Supplementary Note: Residue-level edits to a helical minibinder against an Hsp90 ATPase activator-like domain from Arenimonas

The target was the activator of Hsp90 ATPase homologue 1/2-like C-terminal domain-containing protein from Arenimonas; the sequence used may be one domain of it.

Target sequence: MSATAAPPAREGQDELIIVRDFRAPRALVFRAWTDASMLPRWFCPEGCDLPFQRFDPRVGGSYRVCLRGRESGTEWWMQGEFLAIEPNERIVFTHVWDDVARRPDQDSVVTVTFSDTQGGTRMHFHQQRFASEFERDDHRGGWNSCFNRLEALVRH

The site combined several surfaces. Strand residues Leu67, Trp76 and Trp97 and loop residue Pro45 offered a largely nonpolar area. Around it lay the loop at Glu46, Gly47 and Cys48, the stretch from Glu71 to Glu75, and Asp99. A helix supplied Glu133, Phe134, Glu135, Asp138, Gly141 and Gly142, so one flank was rich in negative charge.

The binder was a 77-residue helical minibinder.

Starting design: MRRFRRLRRVLAELLRELLRRATDPREREFFERKLEAAERAGSIEELRRVFRRVSWFALVNGVPPDELFYALAREFR

In the starting model, binder helix 3 carried most of the interface. Trp56 lay against Pro45, Leu67, Trp76 and Trp97, Leu59 against Gly47, Cys48 and Trp76, and Val60 against Pro45, Gly141 and Gly142. Arg49 met Asp99, and the backbone of Arg52 hydrogen-bonded to Trp76. From helix 4, Phe69 touched Ser72 and Tyr70 engaged Glu71, while the terminal Arg77 hydrogen-bonded to the backbone of Ser72.

Structures and outcomes alike were computed, not measured: each effect on binding was inferred from how a structure prediction model rated the modelled interface. Each trial was compared with the current lead, the best design up to that point, and its edits were kept only if it ranked higher.

1. The edit p.Arg49Lys, in binder helix 3, was predicted to be neutral, and the current lead stayed as it was. Arg49 had rested against target Asp99, whereas Lys49 made only slight contact with it. Binder Ala73 gained a contact with target Ser72. Both side chains are positively charged, which may be why the exchange mattered little beside an aspartate.

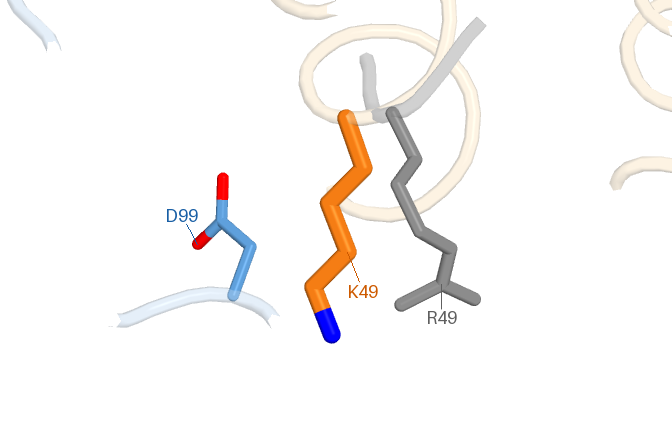
Close-up of p.Arg49Lys near target Asp99, with the old side chain in gray, the new one in orange and the target residue in blue. Here and below, any dashes link polar atoms that lie close in one sampled model; the description keeps to bonds found in a majority of the models.

2. The edits p.Glu29Arg (helix 2) and p.Pro65Ala (loop) were tested together and predicted to be beneficial; both were carried forward. Glu29 had no steady target contact, while Arg29 lay against target Phe134. Pro65 had grazed target Glu71, and Ala65 did not hold that contact. Replacing a negative charge with a positive one plausibly suited the acidic flank, though the pair was never separated.

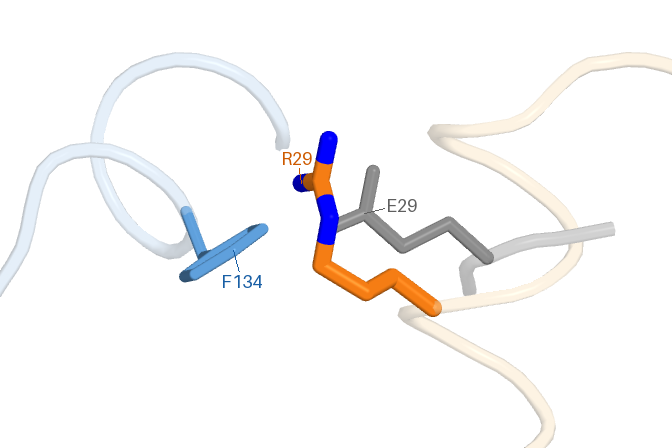
Close-up of p.Glu29Arg, with target Phe134 drawn.

3. Trial 3 combined p.Phe30Ser and p.Arg33His in helix 2 with p.Arg52Lys in helix 3. The set was predicted to be beneficial, and all three edits joined the current lead. Ser30 made faint contact with target Phe134 and Asp138, and His33 kept the contact with Phe134 that Arg33 had made. Lys52 gave up a salt bridge with Asp99 but touched Thr74 as well as Trp76, and its side chain hydrogen-bonded to the backbone of Glu75. Its own backbone hydrogen bond to Trp76 persisted. Arg29, Lys34 and Arg53 of the binder gained salt bridges with Glu133, Asp138 and Glu135. These added charge pairs may have helped, but no single edit can be credited.

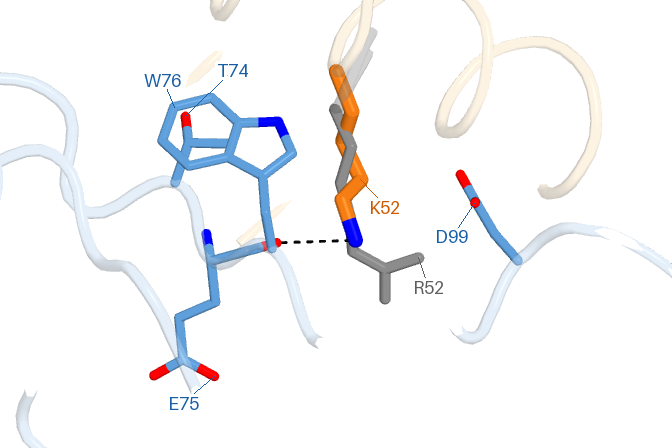
Close-up of p.Arg52Lys, with target Thr74, Glu75, Trp76 and Asp99 drawn.

4. For p.Leu59Val, in helix 3, the prediction was neutral, so Leu59 was retained. Leu59 had touched target Gly47, Cys48 and Trp76; the shorter Val59 kept only Gly47. Binder Ser55 meanwhile gained contact with Trp76. Valine is smaller but still nonpolar, which may explain why the loss of reach cost little.

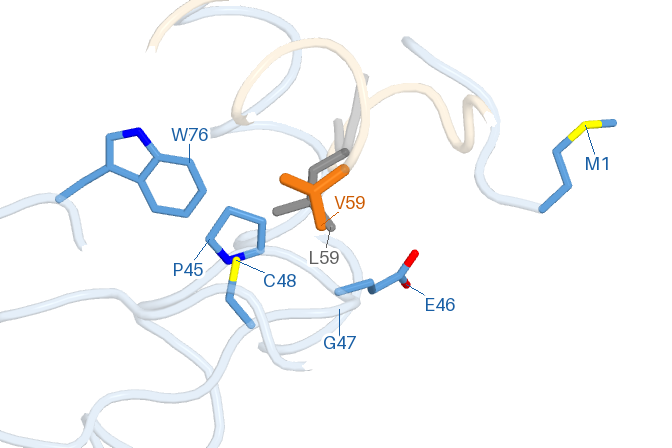
Close-up of p.Leu59Val, with target Met1, Pro45, Glu46, Gly47, Cys48 and Trp76 drawn.

5. The edit p.Ser55Thr, in helix 3, was predicted to be deleterious and was not kept. Ser55 had hydrogen-bonded to target Thr74 and rested against it. Thr55 lost the hydrogen bond, kept the contact and added one with Trp76, while binder Leu59 let go of Cys48. The bulkier side chain may have been harder to accommodate, but the contacts alone do not settle the matter.

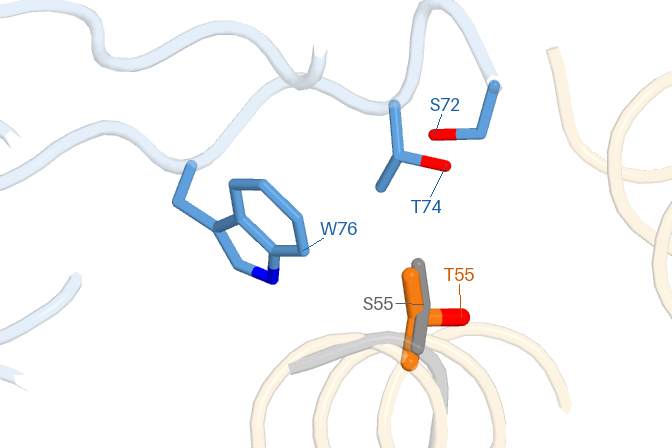
Close-up of p.Ser55Thr, with target Ser72, Thr74 and Trp76 drawn.

6. With p.His33Tyr, in helix 2, the predicted effect was neutral and His33 stayed in the current lead. His33 had touched target Phe134. Tyr33 did so too, and added contact with Glu135 and hydrogen bonds to Ser132 and Glu135. The salt bridge between binder Arg29 and target Glu133 disappeared. Gains and losses may have offset each other, as both side chains are aromatic and can hydrogen-bond.

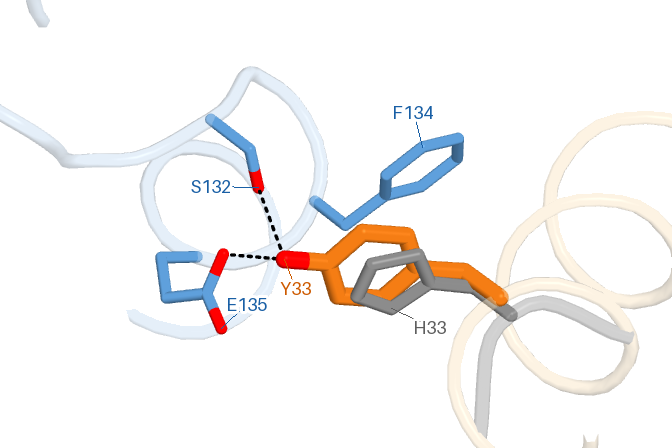
Close-up of p.His33Tyr, with target Ser132, Phe134 and Glu135 drawn.

7. The edits p.Arg29Tyr and p.Lys34Tyr, in helix 2, and p.Trp56Leu, in helix 3, were together predicted to be strongly deleterious; none was kept. Tyr29 still touched target Phe134 but lost the salt bridge with Glu133. Tyr34 exchanged a salt bridge with Asp138 for a hydrogen bond, and also met Phe134. Leu56 kept Trp76 and Trp97 but gave up Pro45, Leu67, Asp138 and Gly142, along with a side-chain hydrogen bond to the backbone of Asp138. Losing a large aromatic side chain and two positive charges is a plausible cause, though the shares cannot be divided.

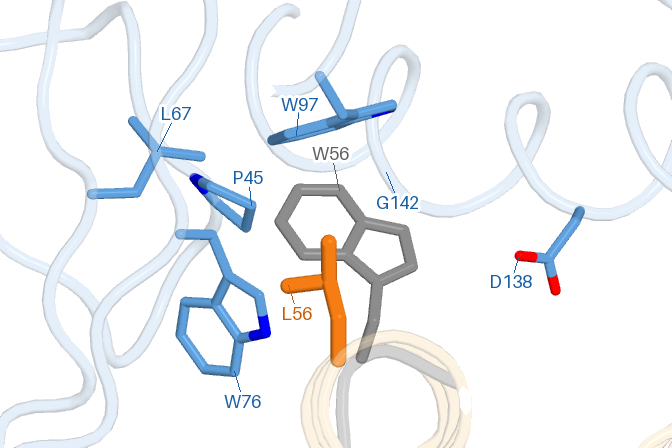
Close-up of p.Trp56Leu, with target Pro45, Leu67, Trp76, Trp97, Asp138 and Gly142 drawn.

8. Trial 8 paired p.Ser30Tyr (helix 2) with p.Asn61Phe (helix 3), a combination predicted to be neutral, and the current lead did not change. Tyr30 made firm contact with target Phe134 and Asp138 and hydrogen-bonded to the latter. Phe61 reached Gly141, where Asn61 had touched nothing steadily. Against this, Lys34 lost its salt bridge with Asp138, Arg53 switched its own from Glu135 to Asp138, and Ser55 lost its hydrogen bond to Thr74. The new aromatic contacts may simply have been balanced by those polar losses.

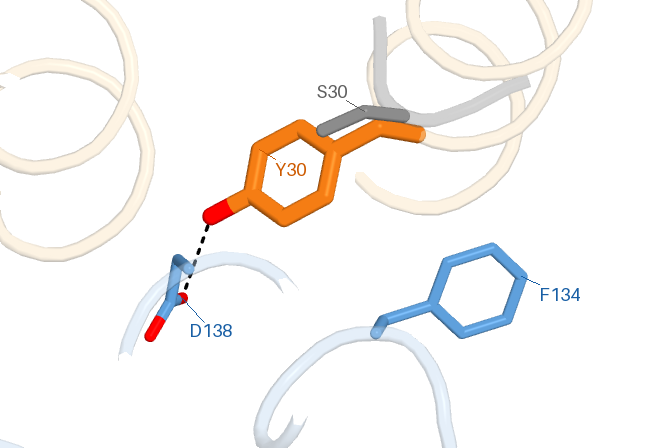
Close-up of p.Ser30Tyr, with target Phe134 and Asp138 drawn.

9. The edit p.Tyr70Arg, in helix 4, was predicted to be deleterious, and Tyr70 was retained. Tyr70 had both hydrogen-bonded to target Glu71 and lain against it. Arg70 formed a salt bridge with the same glutamate without that broader contact. Elsewhere, Arg29 lost its contacts with Glu133 and Phe134, and Ser55 its hydrogen bond to Thr74. An opposite charge apparently did not make up for the aromatic ring.

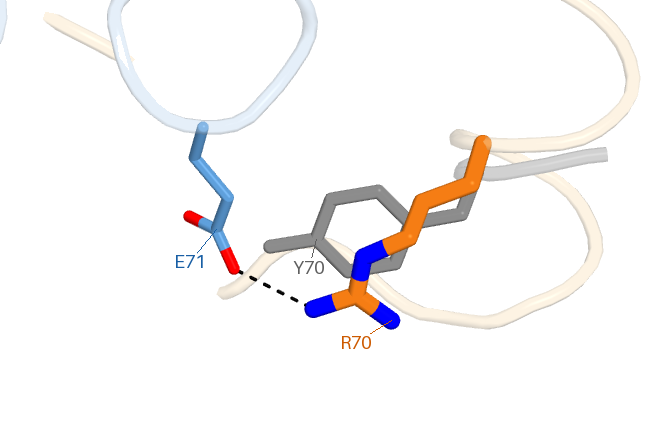
Close-up of p.Tyr70Arg, with target Glu71 drawn.

10. A single edit in helix 3, p.Arg53Gln, was predicted to be neutral and was not carried forward. Arg53 had formed a salt bridge with target Glu135; the uncharged Gln53 had no steady contact. This charge pair therefore seems to have contributed little to the predicted binding.

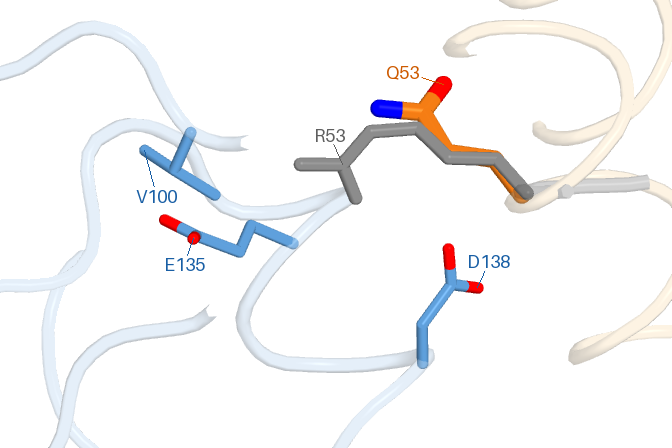
Close-up of p.Arg53Gln, with target Val100, Glu135 and Asp138 drawn.

11. The edits p.Phe51Leu and p.Leu59Phe, in helix 3, and p.Gly62Met, in the following loop, were jointly predicted to be strongly deleterious, leaving the current lead in place. Phe59 held on to target Gly47 and Cys48 but lost Trp76. Leu51 lacked the faint touch on Thr74 that Phe51 had made, and residue 62 met nothing steadily in either form. Ser55 lost its contacts with Thr74, Arg53 its salt bridge with Glu135, and binder Arg26 came close to target Arg140. The larger ring at position 59 may have fitted badly, but the trial does not isolate it.

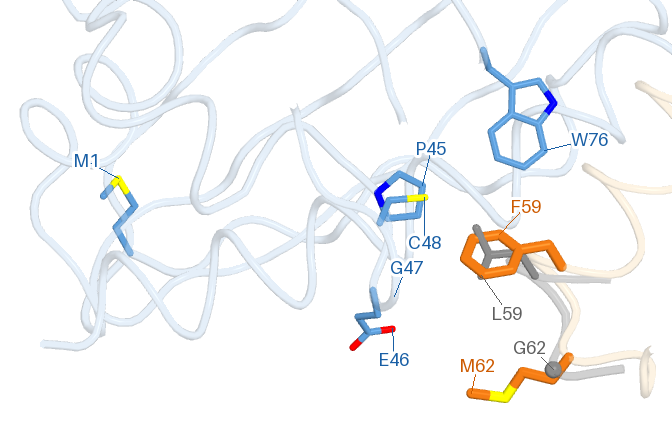
Close-up of p.Leu59Phe and p.Gly62Met, with target Met1, Pro45, Glu46, Gly47, Cys48 and Trp76 drawn.

12. Trial 12 joined p.Lys34Pro in helix 2 to p.Phe51Met and p.Asn61Asp in helix 3; the prediction was strongly deleterious, and all three were dropped. Pro34 could not form the salt bridge that Lys34 had made with target Asp138. Met51 lost the slight touch on Thr74, and Asp61, like Asn61, had no steady contact. Salt bridges from Arg29 to Glu133 and from Arg53 to Glu135 also vanished, although Arg53 paired with Asp138 instead. Proline is poorly tolerated within helices, so it is a suspect, not a proven cause.

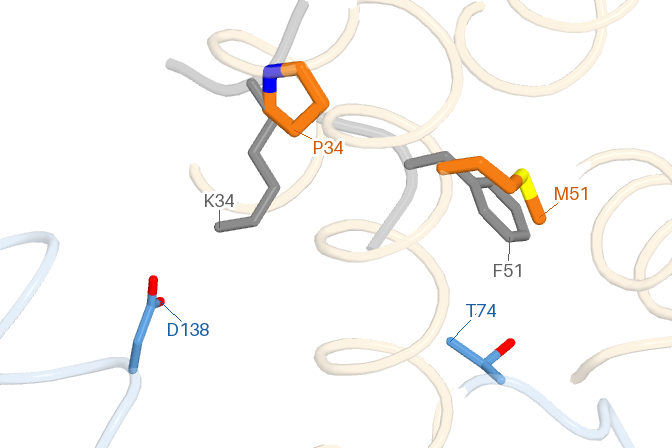
Close-up of p.Lys34Pro and p.Phe51Met, with target Thr74 and Asp138 drawn.

13. The edit p.Ser55Ala, in helix 3, was predicted to be beneficial and was carried forward. Ser55 had hydrogen-bonded to target Thr74 and rested against it; Ala55 gave up both interactions and lay against Trp76 instead. Binder Leu59 lost contact with Cys48. A small, nonpolar side chain probably suited the tryptophan surface better than a polar one, even at the price of a hydrogen bond.

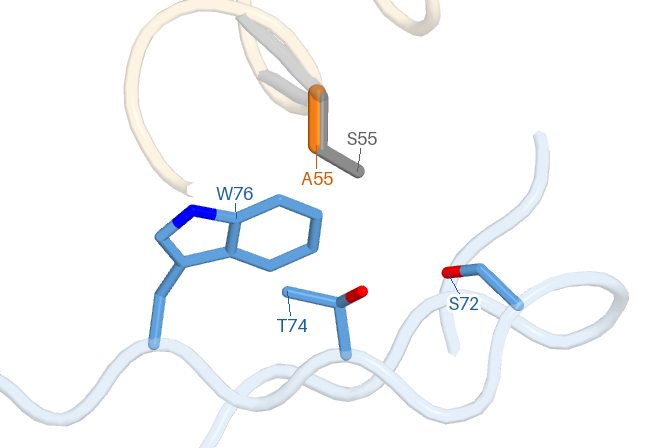
Close-up of p.Ser55Ala, with target Ser72, Thr74 and Trp76 drawn.

14. Together, p.Ala55Gly (helix 3) and p.Tyr70Glu (helix 4) were predicted to be strongly deleterious, so Ala55 and Tyr70 remained. Gly55 only grazed target Trp76. Glu70 lost the hydrogen bond to Glu71 and the contacts with Glu71 and Ser72, and Lys52 lost Thr74. Placing a negative charge near target Glu71 was probably unfavorable, but the share due to glycine is unknown.

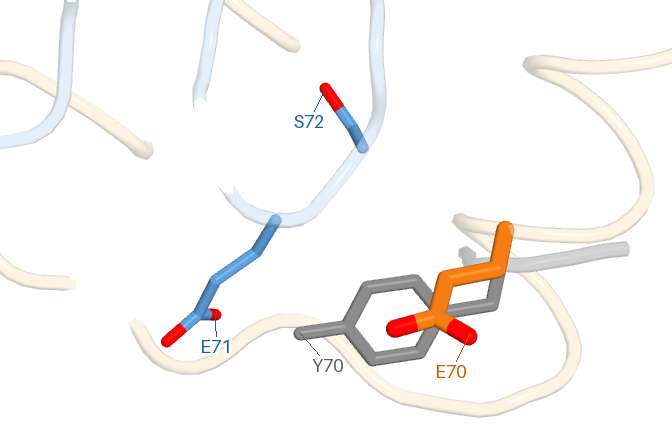
Close-up of p.Tyr70Glu, with target Glu71 and Ser72 drawn.

15. The edits p.Val60Leu (helix 3), p.Ala73Gly (helix 4) and p.Arg77Gln (C-terminal loop) were predicted, as a set, to be deleterious, and none was adopted. Leu60 touched the same target residues as Val60: Pro45, Gly141 and Gly142. Gly73 and Gln77 lost only faint contacts. Further off, Lys52 lost its salt bridge with Asp99, Phe69 its contact with Ser72, and Tyr70 its hydrogen bond to Glu71. Those scattered losses fit the outcome, but do not show which edit was responsible.

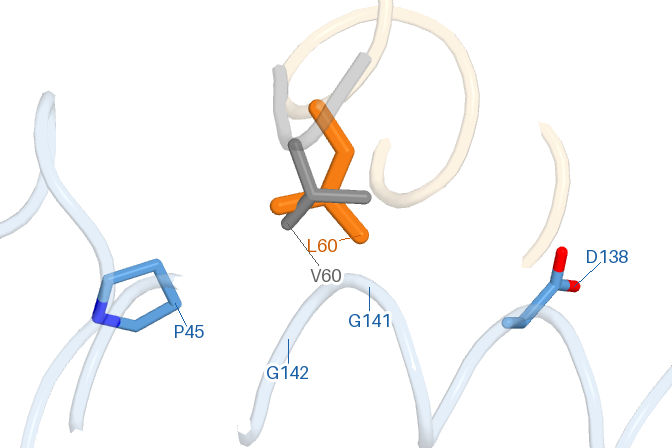
Close-up of p.Val60Leu, with target Pro45, Asp138, Gly141 and Gly142 drawn.

16. The edit p.Phe57Gly, in helix 3, was predicted to be deleterious, and Phe57 was kept. Phe57 had barely met target Asp138, and Gly57 did not meet it steadily. More was lost elsewhere: Lys52 gave up Thr74 and its salt bridge with Asp99, and Trp56 its contact with Asp138. Glycine makes helices more flexible, so the edit may have acted through the binder's shape more than through direct contact.

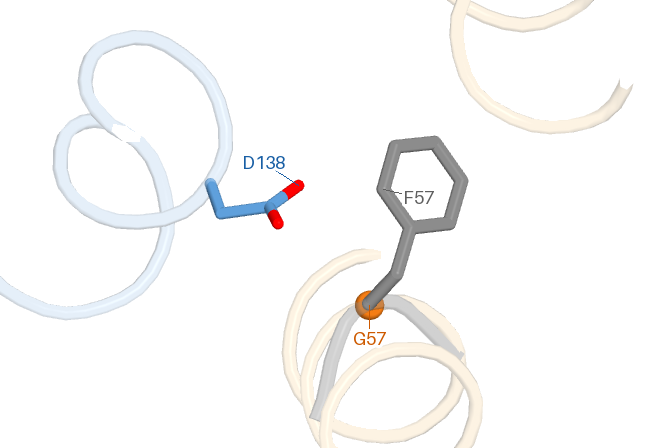
Close-up of p.Phe57Gly, with target Asp138 drawn.

17. In helix 1, p.Val10Met was predicted to be neutral, and the current lead was unchanged. Neither side chain had a steady target contact. Lys52 nevertheless lost Thr74 and its salt bridge with Asp99 in the new model. Exchanging one nonpolar residue for another away from the interface would be expected to matter little.

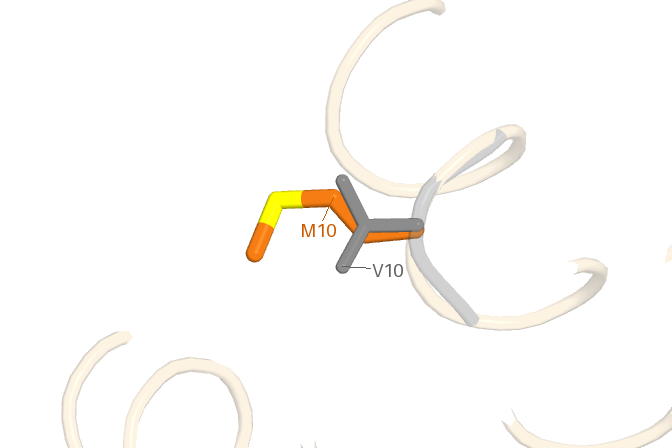
Close-up of p.Val10Met, where no target residue is close enough to be drawn.

18. The edits p.Arg29Glu and p.Ser30Phe, both in helix 2, restored the starting residues at these positions; as a pair they were predicted to be strongly deleterious and were rejected. Glu29 lay against target Phe134, and Phe30 only grazed Asp138. Lys34 lost its salt bridge with Asp138, Ala55 its contact with Trp76, and Trp56 its contact with Asp138. A negative charge beside target Glu133 was a likely liability, though Phe30 may have contributed.

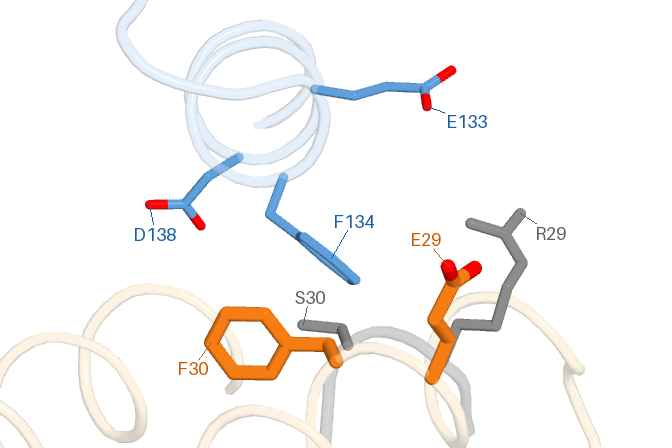
Close-up of p.Arg29Glu and p.Ser30Phe, with target Glu133, Phe134 and Asp138 drawn.

The best design overall was the lead set in trial 13. It carried p.Glu29Arg, p.Phe30Ser, p.Arg33His, p.Arg52Lys, p.Ser55Ala and p.Pro65Ala, and relative to the starting design these were together predicted to be strongly beneficial.

Final design: MRRFRRLRRVLAELLRELLRRATDPRERRSFEHKLEAAERAGSIEELRRVFKRVAWFALVNGVPADELFYALAREFR

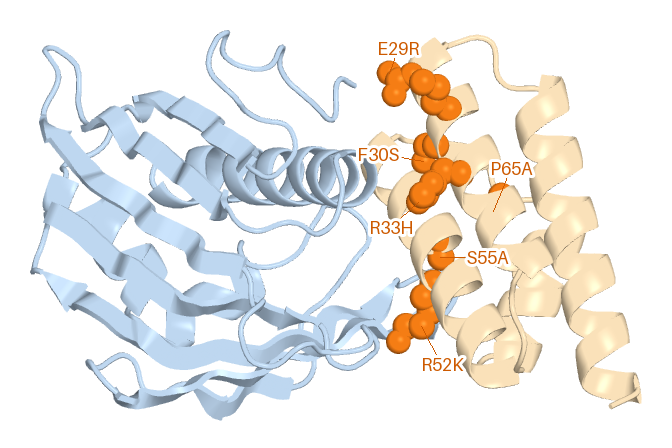
The whole final complex, with the target in pale blue, the binder in pale orange and the side chains that differ from the starting design as orange spheres.

What this target wants from a binder, as far as the predictions go, is a nonpolar center with positive charge around it. In the center, they favor Trp56 against Pro45, Leu67, Trp76 and Trp97, although its replacement was tested only alongside other edits. Position 55 favors alanine facing Trp76: serine ranked lower and threonine lower still, while glycine was tried only in company. Position 59 accepts leucine or valine; phenylalanine there is doubtful. Val60 fills the space by Pro45, Gly141 and Gly142, and leucine showed no advantage in a mixed trial. Phe57 is worth keeping despite its slight contact.

At the edge, Tyr70 is favored beside Glu71. Arginine was a poorer substitute, and glutamate is best avoided. Near Asp99, position 49 tolerates arginine or lysine, and Lys52 served well as part of a combined change.

Along the acidic helix, the predictions favor arginine at 29 and lysine at 34, with histidine or tyrosine at 33. Arg53 appears optional. Negative charge at 29 and proline at 34 are best avoided, though both warnings come from combined edits. The broader lesson is that the number of contacts is a poor guide by itself: losing a hydrogen bond at position 55 accompanied a predicted gain, while a new salt bridge at position 70 accompanied a predicted loss.